Editing a nanobody against a Claviceps DUF7770 domain-containing protein

The starting design is a 119-residue nanobody (VHH) modelled against a DUF7770 domain-containing protein from Claviceps. All structures and binding changes here are computational predictions, not experimental observations.

Target sequence: MSILVHTIEALSVARSEVMDSNWRPIGFNKEDLKETVTDIHVCAYKSVCNADIGDEQRPAVNHWILFLELASHRSVRVDMSPIGFGDKYMQGQILVSSKENALTNNAIHRLSFPTRGNPEVKDIVGLINNKGLQEYTFTPEMIGCRYWVYKVVLHLEGEGLLGSGSADQTWRAIPYYYMDPSGRVELEVEKGTFGLLYESV

Starting nanobody: QVQLQESGGGLVQSGGSLRLSCAASRNVISDFIMGWYRQAPGNQRELVASINRDGITSYVDSVKGRFTISRDIAENTVYLQMNSLNPEDTAVYYCKGFSTGEDVSAMYWGKGTQVTVSS

Backbone model:
Amino acid sequence: MSILVHTIEALSVARSEVMDSNWRPIGFNKEDLKETVTDIHVCAYKSVCNADIGDEQRPAVNHWILFLELASHRSVRVDMSPIGFGDKYMQGQILVSSKENALTNNAIHRLSFPTRGNPEVKDIVGLINNKGLQEYTFTPEMIGCRYWVYKVVLHLEGEGLLGSGSADQTWRAIPYYYMDPSGRVELEVEKGTFGLLYESV
Amino acid sequence: QVQLQESGGGLVQSGGSLRLSCAASRNVISDFIMGWYRQAPGNQRELVASINRDGITSYVDSVKGRFTISRDIAENTVYLQMNSLNPEDTAVYYCKGFSTGEDVSAMYWGKGTQVTVSS
Repeated sequence: MSILVHTIEALSVARSEVMDSNWRPIGFNKEDLKETVTDIHVCAYKSVCNADIGDEQRPAVNHWILFLELASHRSVRVDMSPIGFGDKYMQGQILVSSKENALTNNAIHRLSFPTRGNPEVKDIVGLINNKGLQEYTFTPEMIGCRYWVYKVVLHLEGEGLLGSGSADQTWRAIPYYYMDPSGRVELEVEKGTFGLLYESV
Repeated sequence: QVQLQESGGGLVQSGGSLRLSCAASRNVISDFIMGWYRQAPGNQRELVASINRDGITSYVDSVKGRFTISRDIAENTVYLQMNSLNPEDTAVYYCKGFSTGEDVSAMYWGKGTQVTVSS
């Protein structure tokens, strides 16, 4: 159960649209909550690590991140990160940031899905909260972001905000480690664990 | 690139204490989520303790109240103070750093240090 600050509760804002302690704004412009999201990009970052590819004890893995492309040709970066807080180790937190560019230039692999129904950023935040997606515990290896982004896409599709097949495309893309400068190897999807508020599709 | 080097392991009697250090080759400790992991023979590597960018700590239940993770940003070092050790704490202890920044993710492991607790 998340801890709610009295001031947030006193504002009577719908809890589904409020960024509670599971969210961490980093350079986030709150005016962007009202911006229309035209596309959702599922992006794998290039990985910098000292783990060997195929090392069963220290596997290489890309970090996967969502970008909400805005009608204003900017974006909101949504990054479920294994930051650890409270009494539960490996509890994730969603790092959320406003970006001046519509797309990241740093993705080594990207899927792009146009939205349906002209959702605003706050509607995406609300969906994540209402489905309990913000409460997520990573594996002990600090891995699990691929499953998280897939589940977000799955729920967006289920609510009609993304087109049919978006989740399947995501699922087919995430069981790889994408190598710089090119190529990929199969990498089984490690799954984190959602909390008690999670609603399955 | 960042290199992490653990030290301070060794042999200790049950009930004793050890302090592990993890030195980073660059001044990055404040930007990373740092964790201590351990692996006993025949077991999976498990998280023991973590400290996030804000200095907030987290522990697995089996070590709460006995182990303390801390950091010294000026010295680029993370510590694990281990008290009231028992034989089940015997393992190789690893330091790990993880960052998901604006442009790239980064993940680094140390090479490990052996801790052996005799009964």

Numbering runs sequentially along each chain, with no antibody scheme. The binder's CDR3 lies along the target, its Ser105 and Met107 making backbone hydrogen bonds to the loop containing target Val48 and Asn50. In CDR2, Asp54 forms a salt bridge with target Arg24, and in CDR1, Ile33 rests on target Ile83. The framework also takes part, with Leu47 against target Tyr89 and Met90. This design is the first running best.

Round 1. Ser105Asn changes a CDR3 serine whose backbone pairs with that of target Val48. Bearing this substitution, the binder is predicted to bind with about unchanged strength. The pose shifts, and the asparagine only grazes target Tyr45 and Lys46, so a slightly larger polar group seems to offer little. The edit is not kept.

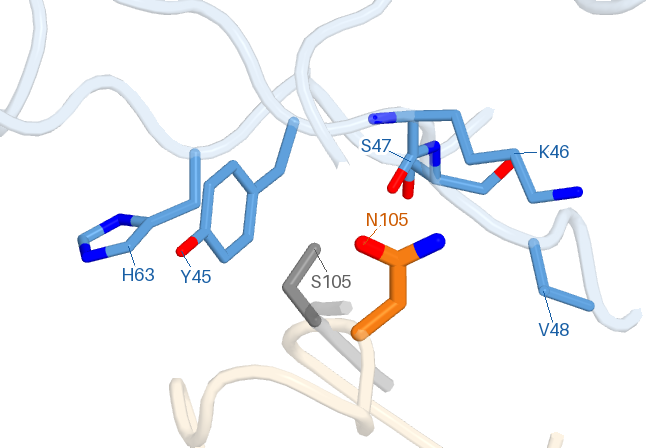
Ser105Asn, with the old side chain in gray, the new one in orange, and target Tyr45, Lys46, Ser47, Val48 and His63 in blue. These views use one predicted model apiece and draw its polar contacts as dashes; the text follows the consensus of the predictions, so the two can differ.

Round 2. Asp103Ser removes a CDR3 carboxylate that touches and hydrogen-bonds to target Asn106. If it is applied, predicted binding stays about flat. Serine keeps the contact without the hydrogen bond, while the backbone of binder Glu102 picks up a bond to the same asparagine, perhaps compensating. Asp103 stays.

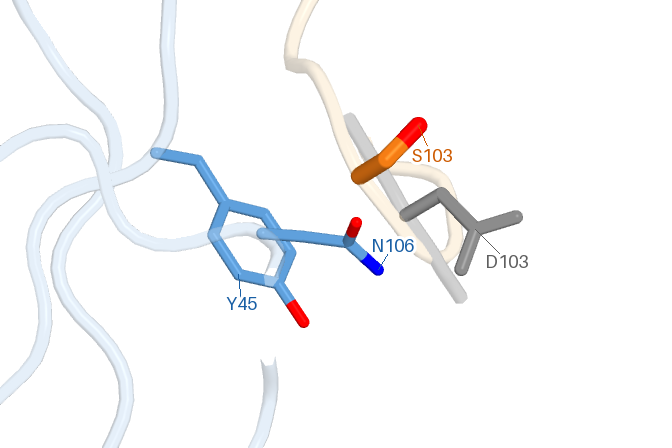
Asp103Ser beside target Tyr45 and Asn106.

Round 3. Arg53Trp replaces a CDR2 arginine that just brushes target Leu95. So, the variant versus the running best: the variant is predicted to bind tighter. Tryptophan lies against target Ile26 and Leu95, and binder Thr100 gains a hydrogen bond to target Arg77. A neutral ring plausibly suits this partly hydrophobic patch better than a positive charge close to target Arg24. The edit is carried forward.

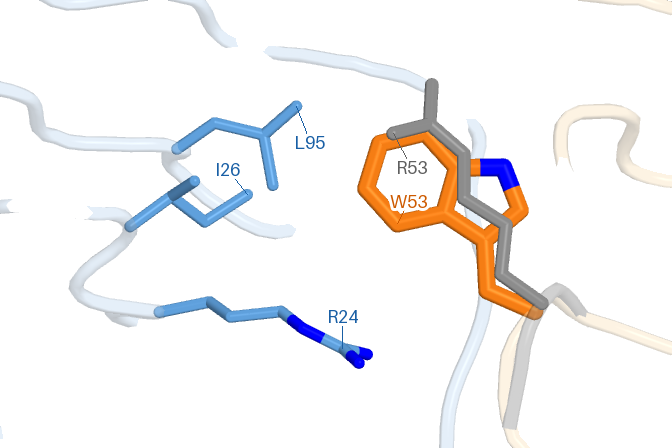
Arg53Trp with target Arg24, Ile26 and Leu95.

Round 4. Ser105Met revisits the CDR3 serine, which now touches target His63 and pairs with the backbone of target Lys46 and Val48. Modelling suggests that, upon this edit, the binder gains a great deal of affinity. Methionine preserves those interactions and also reaches target Ser47, Pro59 and Val61, probably filling a recess that serine leaves empty. The pose shifts too, bringing binder Ile33 and Tyr37 onto target Phe85 and taking binder Leu47 off target Tyr89. The edit joins Arg53Trp in the running best.

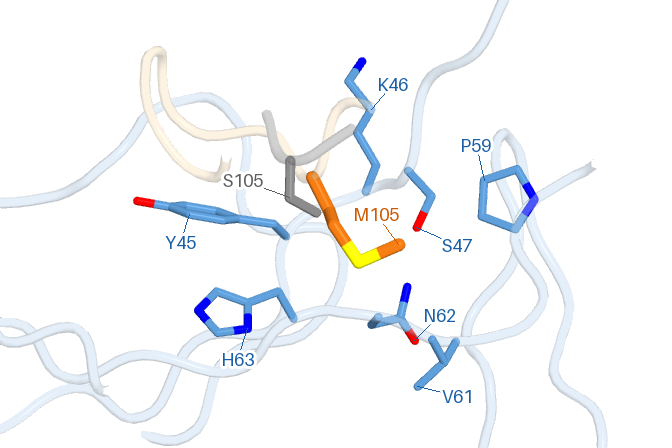
Ser105Met among target Ser47, Pro59, Val61, Asn62 and His63.

Round 5. Val104Ala trims a CDR3 side chain lying against target Lys46 and Val48. Under this edit, computed affinity goes down. Alanine touches both residues still, but presumably buries less surface, and the hydrogen bonds from binder Asp103 to target Tyr45 and from binder Ser58 to target Phe85 disappear. Val104 stays.

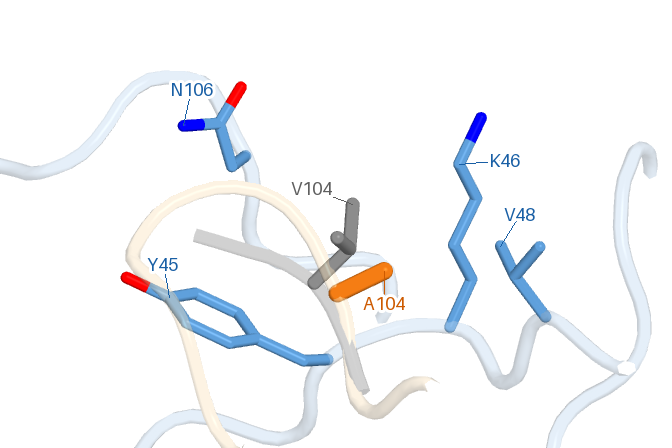
Val104Ala with target Tyr45, Lys46, Val48 and Asn106.

Round 6. Ser30Ala alters a CDR1 residue with no lasting target contact. Swapping it in is expected to leave the nanobody about as good a binder. Alanine does not engage the target either, which likely explains the indifference. The edit is not kept.

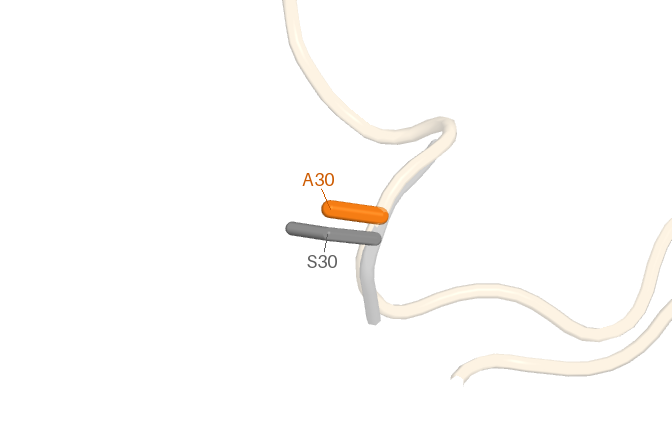
Ser30Ala, with no target residue near enough to draw.

Round 7. Ile33Tyr puts an aromatic ring where the CDR1 isoleucine meets target Gly84 and Phe85. Bearing this substitution, the binder is predicted to bind far less strongly. Tyrosine sits on target Ile83 instead, the pose moves, and binder Tyr37 and Leu47 both lose target Phe85. The ring apparently does not fit the space that isoleucine occupies against this loop. Ile33 stays.

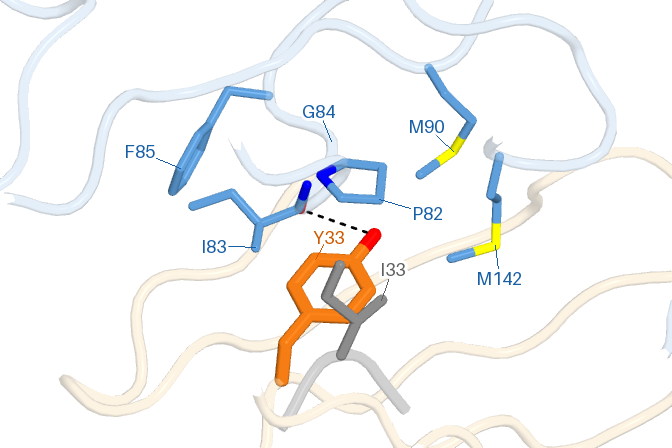
Ile33Tyr with target Pro82, Ile83, Gly84, Phe85, Met90 and Met142.

Round 8. Ser58Asn + Glu102Asp changes a CDR2 serine that hydrogen-bonds to the backbone of target Phe85, and a CDR3 glutamate that skims target Asn106. If both are applied, predicted binding goes up. Asn58 keeps the hydrogen bond and adds contact with target Met90, while Asp102 remains at the margin. The added contact may help, but neither edit is tested alone, so the gain belongs to the pair. Both are carried forward.

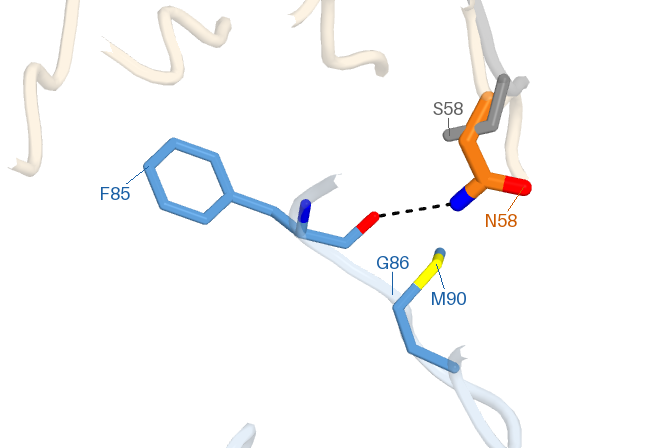
Ser58Asn with target Phe85, Gly86 and Met90.

Round 9. Met105Ser removes the side chain now surrounded by target Ser47, Pro59, Val61, Asn62 and His63. So, the variant versus the running best: the variant is predicted to bind far more weakly. Serine retains the backbone bonds to target Lys46 and Val48 but none of that packing. This reversal supports the idea that the methionine side chain drives the gain in round 4. Met105 stays.

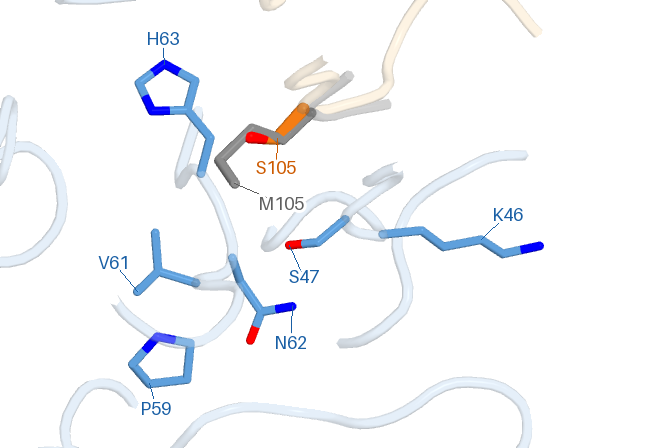
Met105Ser among target Lys46, Ser47, Pro59, Val61, Asn62 and His63.

Round 10. Phe98Leu replaces a CDR3 ring that rests against target Phe85. Modelling suggests that, upon this edit, the binder loses much of its affinity. Leucine still touches that phenylalanine, but binder Asp103 loses its hydrogen bond to target Thr104 and binder Met105 slips off target Ser47. The local contacts do not explain so large a drop, although the ring may supply aromatic packing or brace CDR3. Phe98 stays.

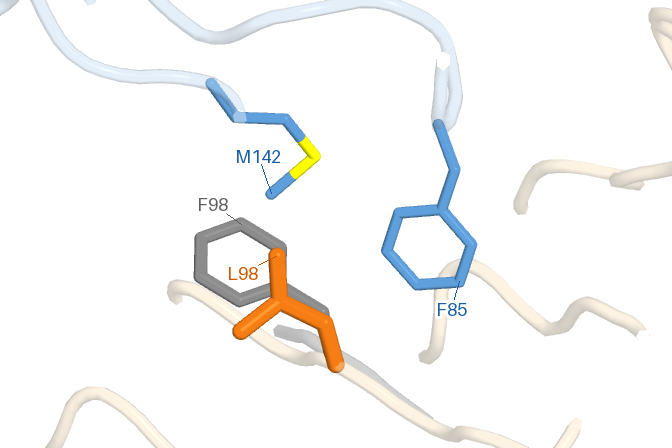
Phe98Leu with target Phe85 and Met142.

Round 11. Met105Ile exchanges the methionine that spans target Ser47, Pro59 and Val61 through His63 for a branched hydrophobic residue. Under this edit, computed affinity falls sharply. Isoleucine keeps the backbone bonds and touches target Ser47, Asn62 and His63, but misses Pro59 and Val61. Hydrophobicity alone appears insufficient, and the site probably calls for methionine's length and flexibility. Met105 stays.

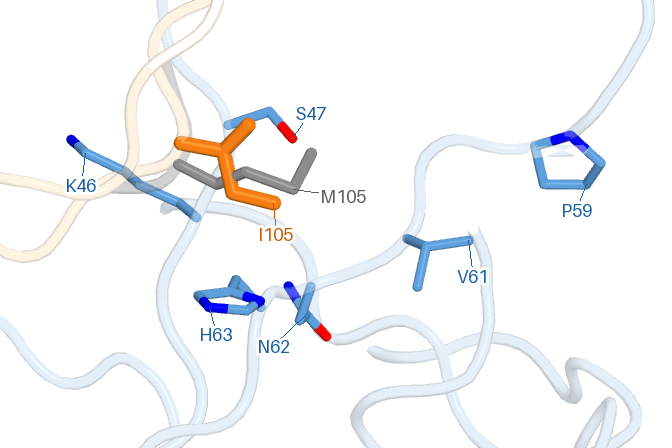
Met105Ile among target Lys46, Ser47, Pro59, Val61, Asn62 and His63.

Round 12. Ile33His places a polar ring where isoleucine now contacts target Pro82, Gly84 and Phe85. Swapping it in is expected to leave the nanobody a much weaker binder. Like tyrosine, histidine ends up on target Ile83 in a shifted pose, with binder Tyr37 and Leu47 parted from target Phe85. The repeat suggests that this spot prefers an aliphatic shape to a flat ring. Ile33 stays.

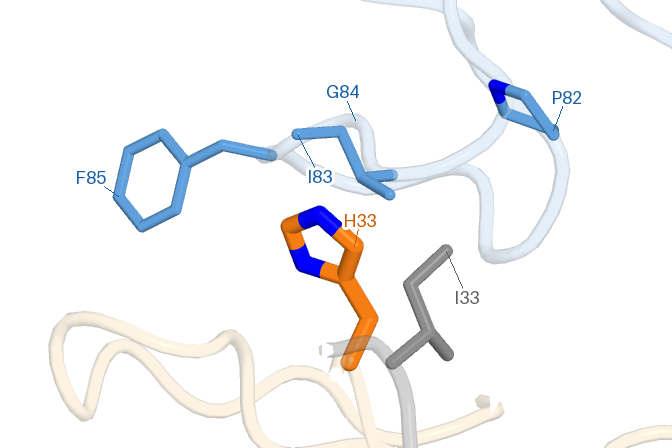
Ile33His with target Pro82, Ile83, Gly84 and Phe85.

Round 13. Ser50Arg enlarges a CDR2 serine that touches target Phe85 and hydrogen-bonds to its backbone. Bearing this substitution, the binder is predicted to bind much less strongly. Arginine bonds to the backbone of target Pro82, Ile83 and Gly84 and lies against Ile83 and Met90, but the pose changes and binder Ile33 and Tyr37 lose target Phe85. The new hydrogen bonds apparently cannot repay the disturbed packing. Ser50 stays.

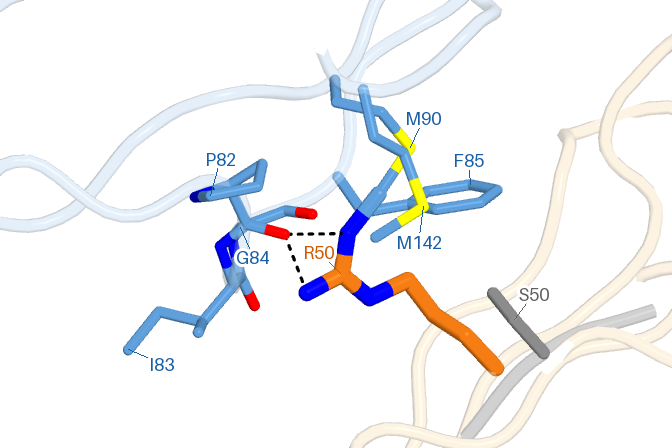
Ser50Arg with target Pro82, Ile83, Gly84, Phe85, Met90 and Met142.

Round 14. Trp53Tyr shrinks the CDR2 aromatic that now lies against target Arg24, Ile83 and Leu95. If it is applied, predicted binding stays roughly level. Tyrosine keeps only the Arg24 contact, so the other two seem dispensable. The gain in round 3 may therefore come from having an aromatic ring here, or from removing arginine's charge. Trp53 stays.

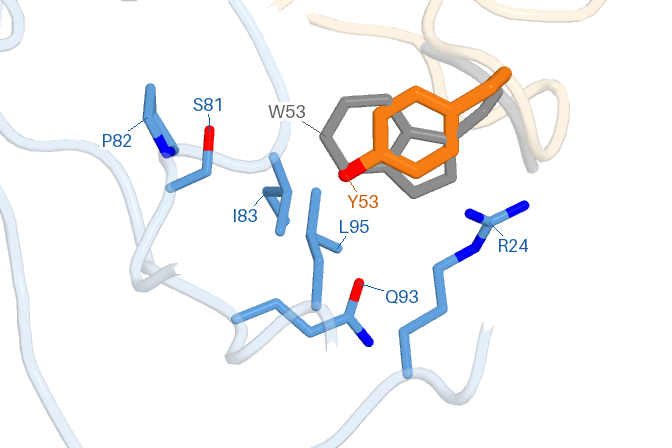
Trp53Tyr with target Arg24, Ile83, Gln93 and Leu95.

Round 15. Ser50Ala + Thr100Asp edits the serine bonded to target Phe85 and a CDR3 threonine that touches target Tyr45 and His63 and hydrogen-bonds to Asp79 and, through its backbone, Arg77. So, the variant versus the running best: the variant is predicted to bind far more weakly. In a shifted pose, Ala50 still touches target Phe85 but loses the hydrogen bond. Asp100 forms a salt bridge with target Arg77 and bonds to His63 and Ser81, yet sits near the negative charge of target Asp79. The missing hydroxyl, the repulsion or both could be responsible. Neither edit is kept.

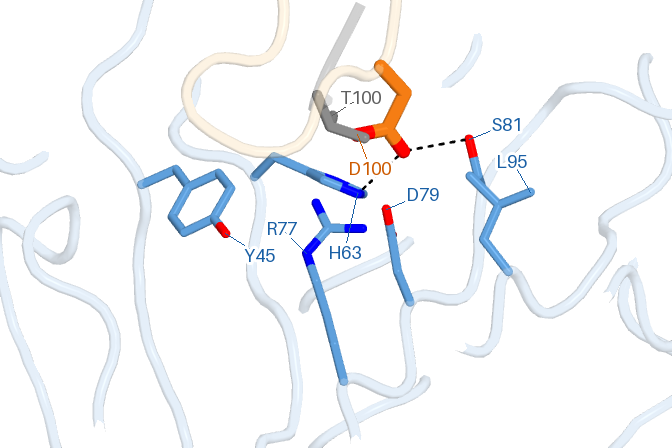
Thr100Asp with target Tyr45, His63, Arg77, Asp79, Ser81 and Leu95.

Round 16. Lys96Val + Met105Thr replaces a CDR3 lysine lying against target Phe85 and the methionine that reaches target Pro59, Val61 and their neighbours. Modelling suggests that, upon these edits, the binder suffers a large loss of affinity. Val96 still meets target Phe85, whereas Thr105 keeps only its backbone bonds. Rounds 9 and 11 suggest that losing methionine could suffice, and the effect of Lys96Val alone remains unknown. Neither edit is kept.

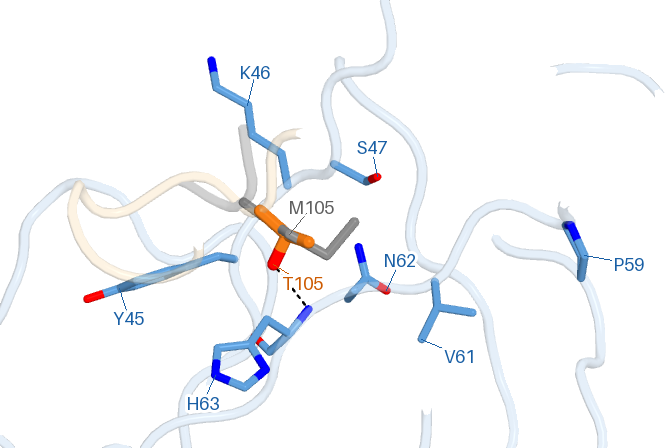
Met105Thr among target Ser47, Pro59, Val61, Asn62 and His63.

Round 17. Ser50Gly strips the side chain from the CDR2 serine that touches and hydrogen-bonds to target Phe85. Under this edit, computed affinity drops steeply. Glycine scarcely reaches that phenylalanine, which loses binder Tyr37 and Leu47 and meets binder Asn52 and Asn58 instead. Taken with the arginine and alanine variants, this suggests that a small hydroxyl side chain helps seat the target loop. Ser50 stays.

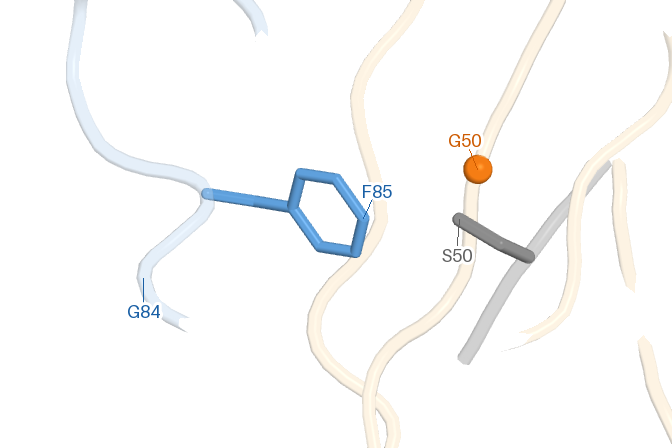
Ser50Gly beside target Gly84 and Phe85.

The best design overall is the one from round 8. It carries Arg53Trp + Ser58Asn + Glu102Asp + Ser105Met, has a confidently modelled interface, and is predicted to bind far better than the start.

Final nanobody: QVQLQESGGGLVQSGGSLRLSCAASRNVISDFIMGWYRQAPGNQRELVASINWDGITNYVDSVKGRFTISRDIAENTVYLQMNSLNPEDTAVYYCKGFSTGDDVMAMYWGKGTQVTVSS

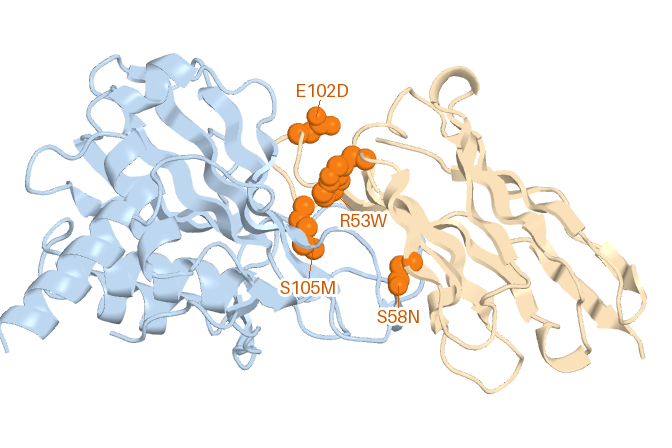
The final complex, with the target in pale blue, the binder in pale orange and the side chains that differ from the start as orange spheres.

The predictions favor a binder that holds this target in two places. In the first, CDR3 pairs with the backbone of target Lys46 and Val48, with valine preferred over alanine at binder position 104. A long, flexible, nonpolar side chain at 105 reaches target Pro59 and Val61, which only methionine does among the residues tried. In the second, binder Ile33, Tyr37, Leu47, Ser50, Lys96 and Phe98 gather around target Phe85. Here the predictions favor an aliphatic residue at 33, a small hydrogen-bonding one at 50 and an aromatic one at 98.

Around these anchors, they favor a neutral aromatic at binder position 53 and the Asn58 and Asp102 pair, while alanine at 30 and serine at 103 make little difference where tested. They disfavor short or branched residues at 105, rings at 33, leucine at 98, either bulk or no side chain at 50, and possibly a negative charge at 100 beside target Asp79. In these models, extra polar contacts do not make up for disturbing the packing around target Phe85.